Scientist: The target is bacterial cytochrome c: MKNKPLKLTARSVAFGITVILTVFSNSSWAEKDNRVAVVLDDENRAFVLHEMRQNVSGLQQAITALSKDDMKGVASALRPLGMQSMASVPPTLMSSVPGGFMQIGMPNHLAFDKIADAAEKGASTKDILSSLGMAMNRCVACHAAYRIESK

The starting minibinder is: MLTIEEKIESIFNPLDIELKSFKEKKLKDKNKLEMELRVKIPFGLLYDYDVDVYYRDNKVVDIDISGDDNEDAEDYILYVIEFIFVHIINQ

Predicted starting complex, target first:
């Protein structure tokens, strides 16, 4: 009787499945900001940034008033965004900004007054929303083109 | 001391508004500025306007704009003229 011992040589090749799942790093490169810098002193910068906060607040209040069919509330929300703000503009602002910045932004002061007028005259909610959307296109365009920087 | 014309041009020039002509008139109970303006928009677009400003006691009474059909450029001109009278001419 002869028993032959069997020699088994096992080669374990572990394929590293783990490598594939760790390659999905969300490395987002910060996109280069190609917007035109508007360099302002403290007074002009504070005014512009305050105006941006007032725009968000006034638009929010106008939309809330529209949801209640409150056209007096619409007008009251928008008037501060209109030509009423002129008294607060620093005397040096117009010499501190490029013309393109003003050409986009300044028509909105007139537009908000026109929308407030339309609301007082009984314009429909649909017409007011359309006019606000058109005015806000200028906000989108300006925020795509310009950034505010400290002097 | 700057003249009214010089004050207006000092604000217009950096804002891409060319003052092509300027005339002052005194009316019975108010003053009038007669201006020809050119607004330069990006990509070399030019818009031309005749602008009459009526004022009393250094305050705008009325502004008449005629010329090229561009509501945004007209509203821009209106805003800049009001700024000049509120903050520059009134000192």
């Amino acid at each position: 009787m002869k028993n032959k011992p069997l020699k088994l040589t096992a080669r374990s090749v572990a394929f590293g499945i783990t490598v594939i799942l760790t390659v999905f790093s969300n490395s987002s490169w910060a996109e280069k900001d190609n917007r035109v810098a508007v360099v302002l002193d403290d007074e002009n910068r504070a005014f512009v940034l305050h105006e941006m906060r007032q725009n968000v607040s006034g638009l929010q209040q106008a939309i809330t008033a529209l949801s209640k069919d409150d056209m007096k509330g619409v007008a009251s929300a928008l008037r501060p965004l209109g030509m009423q703000s002129m008294a607060s503009v620093p005397p040096t602002l117009m010499s501190s900004v490029p013309g393109g910045f003003m050409q986009i932004g300044m028509p909105n002061h007139l537009a908000f007054d026109k929308i407030a007028d339309a609301a007082e005259k009984g314009a429909s909610t649909k017409d007011i929303l359309s006019s606000l959307g058109m005015a806000m296109n200028r906000c989108v365009a300006c925020h795509a083109a310009y950034r505010i920087e400290s002097k | 001391m700057l003249t009214i014309e010089e004050k207006i041009e000092s604000i217009f020039n950096p804002l891409d508004i060319e003052l092509k002509s300027f005339k002052e008139k005194k009316l019975k109970d108010k003053n009038k500025l007669e201006m020809e303006l050119r607004v330069k928009i990006p990509f070399g677009l030019l818009y031309d306007y005749d602008v009459d400003v009526y004022y009393r006691d250094n305050k705008v009474v009325d502004i008449d704009i005629s010329g090229d059909d561009n509501e945004d450029a007209e509203d821009y001109i209106l805003y800049v003229i009001e700024f000049i009278f509120v903050h520059i001419i009134n000192q």

All structures and effects on binding here are computed, not measured.

Does L15F/E71L compromise predicted binding relative to the starting design, our reference?

Colleague: Yes, severely. In the reference, the binder's loop residue Leu15 rests against target Met94 and Met102, while Glu71 on helix 2 forms a salt bridge with target Lys114. Phenylalanine adds bulk and leucine removes the charge, but the design cannot be placed reliably, so either could be responsible.

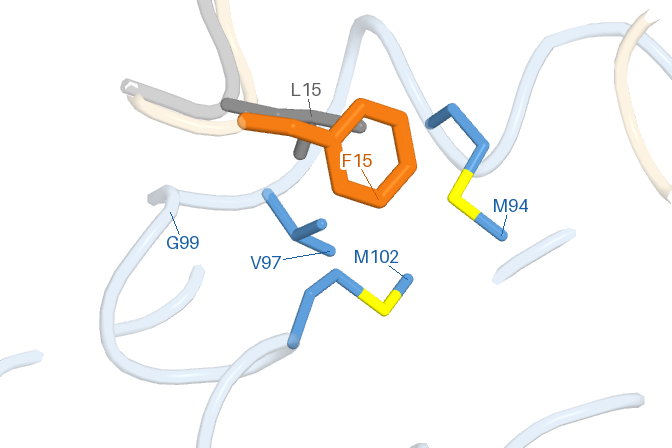
L15F overlaid on the reference pose, with the old side chain gray, the new one orange, and target Met94, Val97, Gly99 and Met102 blue. Each close-up shows one of several predicted models, with close polar atoms joined by dashes; the text goes by what most predictions agree on, which may be fewer bonds.

Scientist: Is Y79H/F83W expected to enhance or reduce affinity?

Colleague: It is expected to reduce it greatly. On binder helix 2, Tyr79 contacts target Met83, Met86, Met94, Met106, His109 and Leu110, while Phe83 meets Met86, Val89, Pro91 and Met94. No dependable pose remains. This largely hydrophobic surface may reject the smaller, polar histidine, the larger tryptophan, or both.

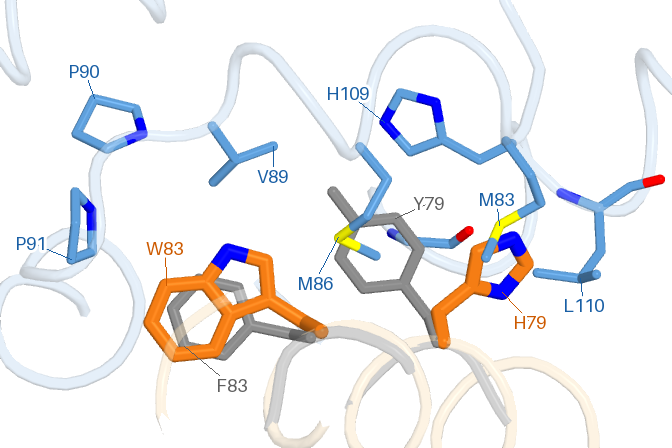
Y79H/F83W overlaid on the reference pose, with target residues including Met83, Met86, Pro91 and Met106.

Scientist: Tell me whether K40R/Y76F leaves predicted binding better or worse.

Colleague: Better, and this becomes the reference. On binder strand 2, Arg40 keeps lysine's backbone hydrogen bond to target Gln103. On helix 2, Phe76 retains tyrosine's contacts with target Met102 and Gln103 and adds Met106. Dropping the hydroxyl may suit those methionines, though neither change is tested alone.

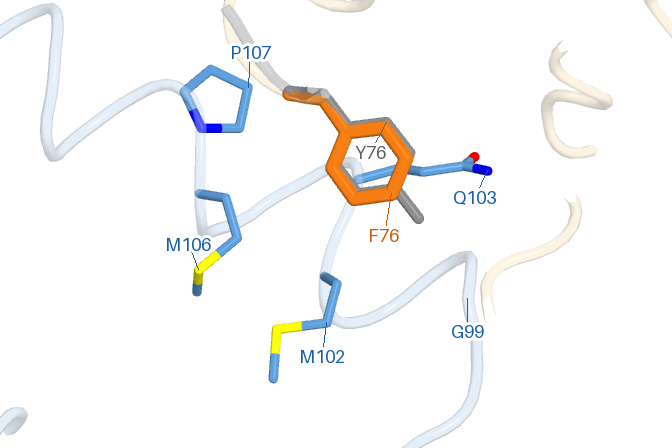
Y76F beside target Gly99, Met102, Gln103, Met106 and Pro107.

Scientist: Quick question: does Y79R make it bind better?

Colleague: No, predicted binding is far worse. The binder's Tyr79 ring lies among the target's methionines, and with arginine there is no trustworthy placement. Burying a charge in that greasy patch is probably costly.

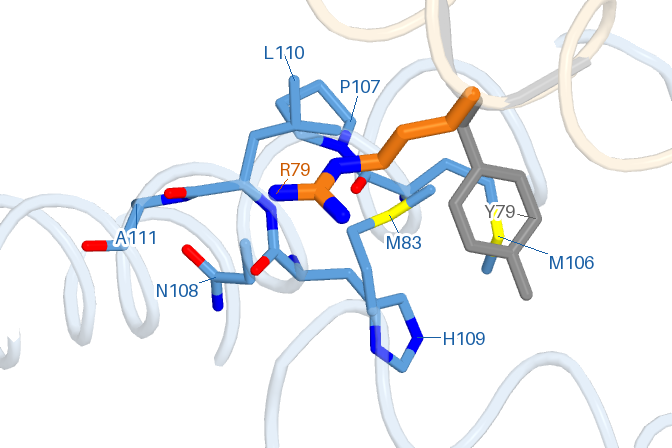
Y79R overlaid on the reference pose, near target Met83, Met106, His109 and Leu110.

Scientist: Does S10N sacrifice binding strength?

Colleague: No, predicted strength is preserved. Neither serine nor asparagine at this helix 1 position touches the target consistently. The reference keeps Ser10.

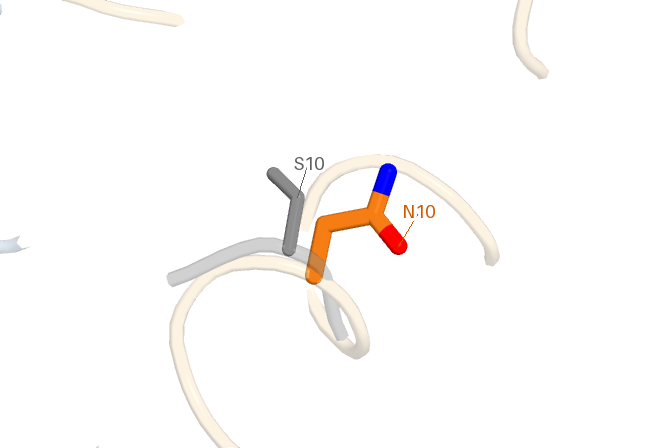
S10N, with no target residue close enough to draw.

Scientist: Would I41T make the binder better?

Colleague: Probably, yes; the prediction improves, and it becomes the reference. On strand 2, isoleucine and the smaller, more polar threonine both only graze target Gln103, and binder Leu78 loses its contact with target Leu110. The contacts don't explain the gain.

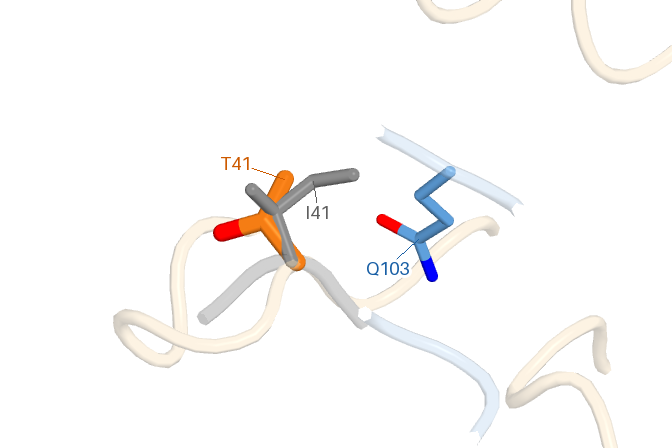
I41T beside target Gln103.

Scientist: Does F83Y compromise binding relative to the reference?

Colleague: Yes, it is predicted to, so Phe83 stays. Tyrosine keeps the ring's contacts and adds a hydrogen bond to the backbone of target Pro91. Binder Leu78 regains target Leu110, while binder His87 stops nestling against target Val89. The new bond may not repay the cost of stripping water from the hydroxyl.

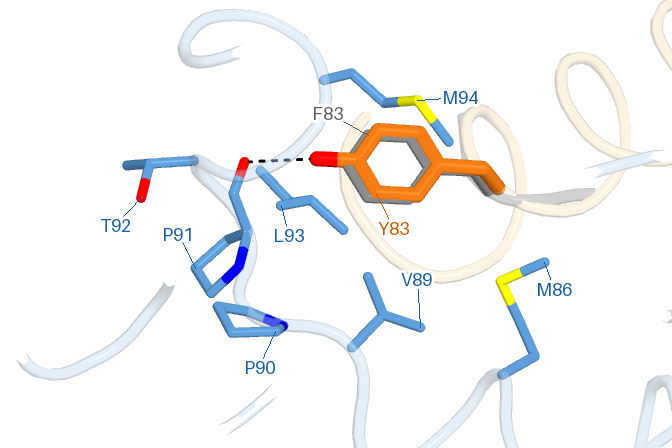
F83Y among target Met86, Val89, Pro91 and Met94.

Scientist: Is Q91A expected to be affinity-enhancing or affinity-reducing?

Colleague: Expected to be neither. The binder's terminal Gln91 merely brushes target Pro91, and alanine makes no lasting contact, so little seems at stake. The reference is unchanged.

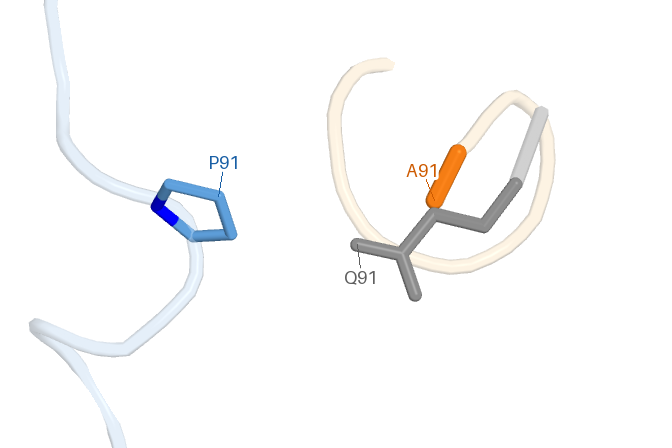
Q91A near target Pro91.

Scientist: Tell me whether D72N leaves binding better or worse.

Colleague: Neither; predicted binding is about equal. Asp72 on binder helix 2 touches target Pro107 and forms a salt bridge with Arg138. Asparagine still touches Pro107 and hydrogen-bonds to Arg138 and the Gln103 backbone, while binder Leu78 regains target Leu110. These may offset the lost charge pairing. Asp72 stays.

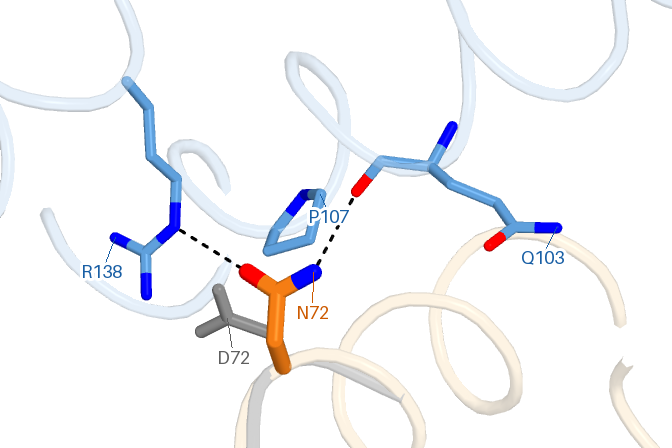
D72N with target Gln103, Pro107 and Arg138.

Scientist: Does I11L/E82M make it bind the target better?

Colleague: No, modelled binding stays about the same, and neither change is kept. On binder helix 1, Leu11 meets target Met94 as isoleucine does. On helix 2, Met82 keeps glutamate's contact with target Met83 and adds Met86. Binder Leu78 regains Leu110, but Leu15 loses a backbone hydrogen bond to target Gln103, and His87 its packing against target Val89. Gains and losses may cancel.

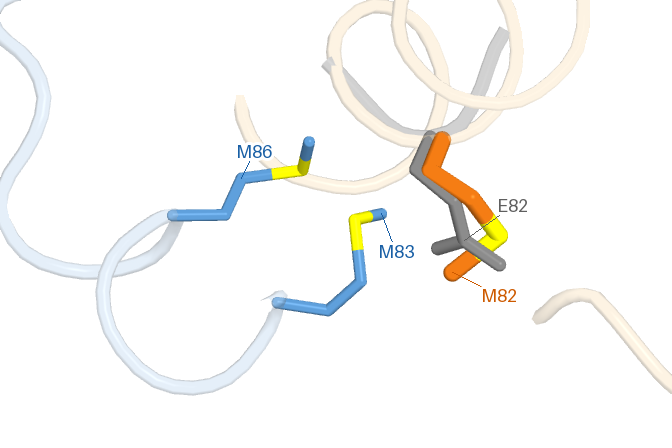
E82M beside target Met83 and Met86.

Scientist: Does A73L/E82M sacrifice binding strength?

Colleague: No, predicted strength improves, making this the reference. Ala73 on binder helix 2 has no stable contact, whereas leucine reaches target Gln103. Met82 again spans target Met83 and Met86, with the same shifts elsewhere as in I11L/E82M. That points toward the longer side chain at 73, but A73L is not tested alone, and I11L could be masking a benefit from Met82.

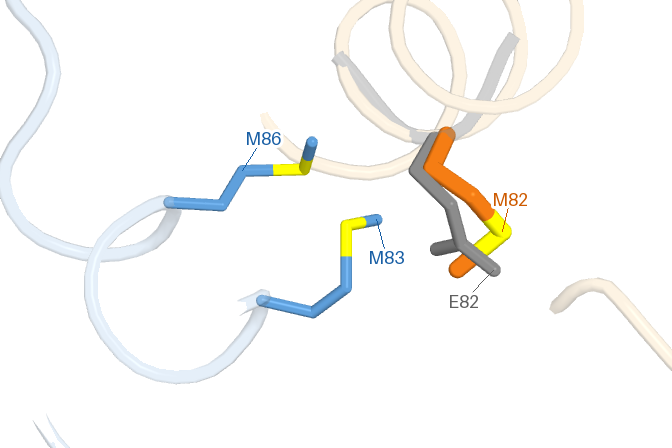
E82M with target Met83 and Met86.

Scientist: Would L15F alone make the binder better?

Colleague: Probably not; the prediction is far worse. Phe15 keeps target Met94 and Met102, adding Gly99 and a backbone hydrogen bond to Gln103. Yet binder Ile11, Pro14 and Leu73 lose their contacts with target Met94, Ser95 and Gln103, respectively. The ring seems to gain local contacts by unseating others, which could also account for L15F/E71L.

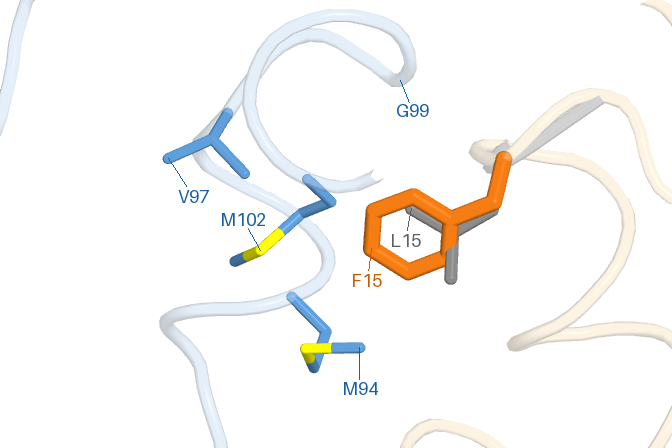
L15F with the old binder overlaid on the new pose, near target Met94, Val97, Gly99 and Met102.

Scientist: Does P42A compromise binding?

Colleague: No, it is predicted to match the reference. The binder's loop residue Pro42 lies against target Gly100, while alanine only skims Gly100 and Gln103. Proline's rigidity and contact appear dispensable, though the reference retains it.

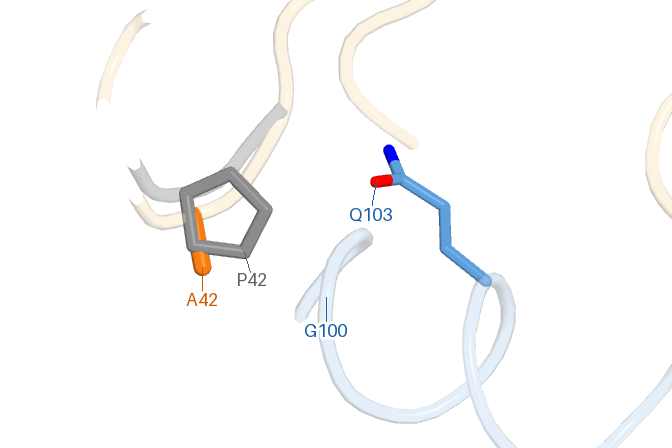
P42A near target Gly100 and Gln103.

Scientist: Is L78I expected to raise or lower affinity?

Colleague: Expected to do neither. Both isomers reach target Leu110 from binder helix 2, suggesting that this contact tolerates different branching. Leu78 stays.

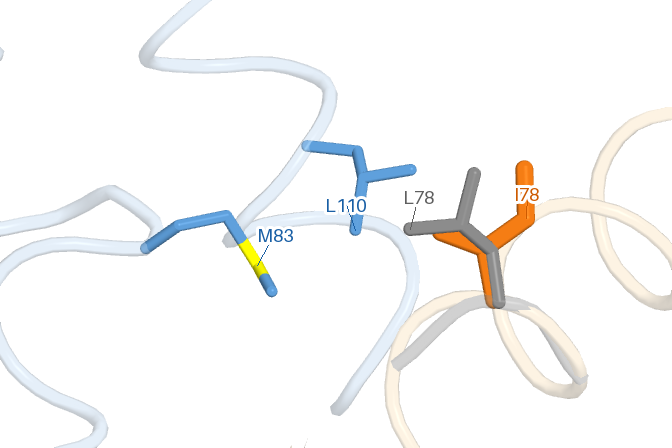
L78I beside target Met83 and Leu110.

Scientist: Tell me whether L15F/F76M leaves binding better or worse.

Colleague: Far worse, by prediction. Binder Phe15 again adds target Gly99 while Ile11 loses target Met94, and Pro42 loses target Gly100. Binder Met76 keeps target Gln103 and Pro107 but gives up the ring's contacts with Met102 and Met106. That may hurt, but L15F is so damaging alone that the cost of F76M is unclear.

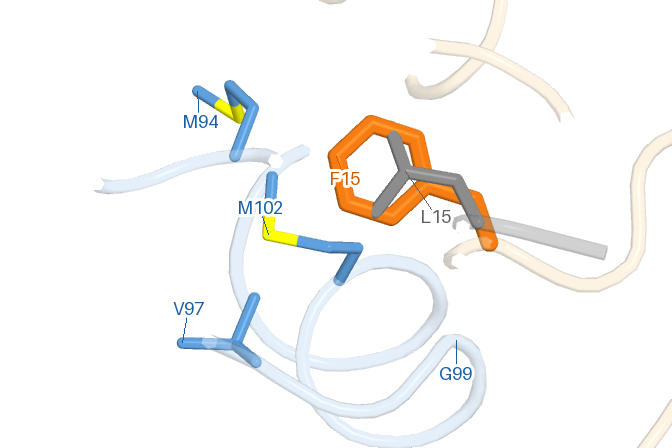
L15F among target Met94, Val97, Gly99 and Met102.

Scientist: Does D75E/Y79V make it bind better?

Colleague: No, computed binding falls sharply. On binder helix 2, Glu75 keeps aspartate's contacts with target Pro107, Leu110 and Lys114 and adds a salt bridge to Arg138. Val79, however, no longer reaches target Met94 or His109. Binder Val80 gains target Met106, but Glu71, Asp72 and Val86 lose target Lys114, Pro107 and Met86, respectively. Valine probably underfills the ring's space, although D75E may contribute.

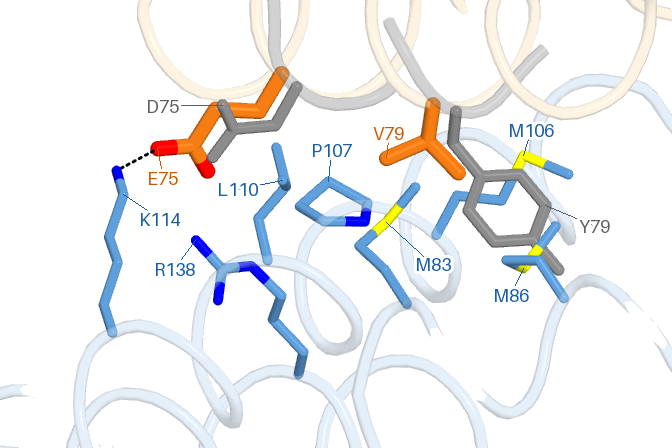
D75E/Y79V with target Met83, Met86, Met106, Leu110, Lys114 and Arg138.

Scientist: Which design is best overall?

Colleague: K40R/I41T/A73L/Y76F/E82M, predicted to bind far better than the start, with a confidently modelled interface: MLTIEEKIESIFNPLDIELKSFKEKKLKDKNKLEMELRVRTPFGLLYDYDVDVYYRDNKVVDIDISGDDNEDLEDFILYVIMFIFVHIINQ

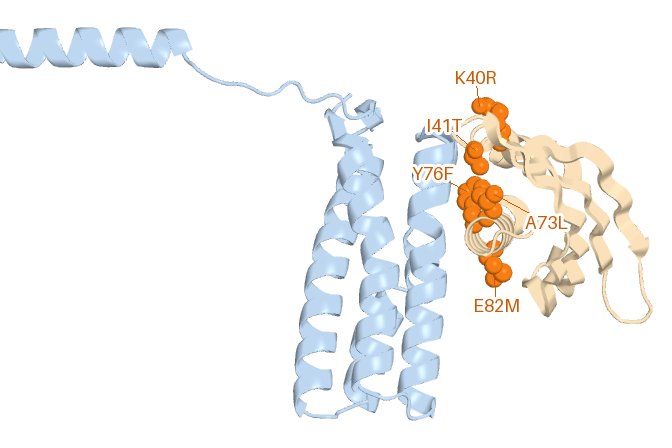
The final complex, with the target pale blue, the binder pale orange and the changed side chains as orange spheres.

Scientist: What does this target want from a binder?

Colleague: The predictions favor a hydrophobic helix face against its methionine-rich surface, with the binder's aromatic Phe76, Tyr79 and Phe83 at the center and aliphatic Ile11 and Leu15 alongside. They also favor Thr41, for unclear reasons, and Leu73 together with Met82; Phe76's benefit is seen only together with Arg40.

Around that core, binder Glu71 and Asp75 pair with target Lys114, and Asp72 with target Arg138, though neutral asparagine serves equally at 72. Binder Arg40 and His87 add hydrogen bonds involving backbone atoms. Positions 10, 42, 78 and 91 tolerate the changes tried.

The predictions disfavor phenylalanine at 15, a hydroxyl on the ring at 83, and every design that replaces Tyr79. An added contact seems worth little when it disturbs the surrounding hydrophobic fit.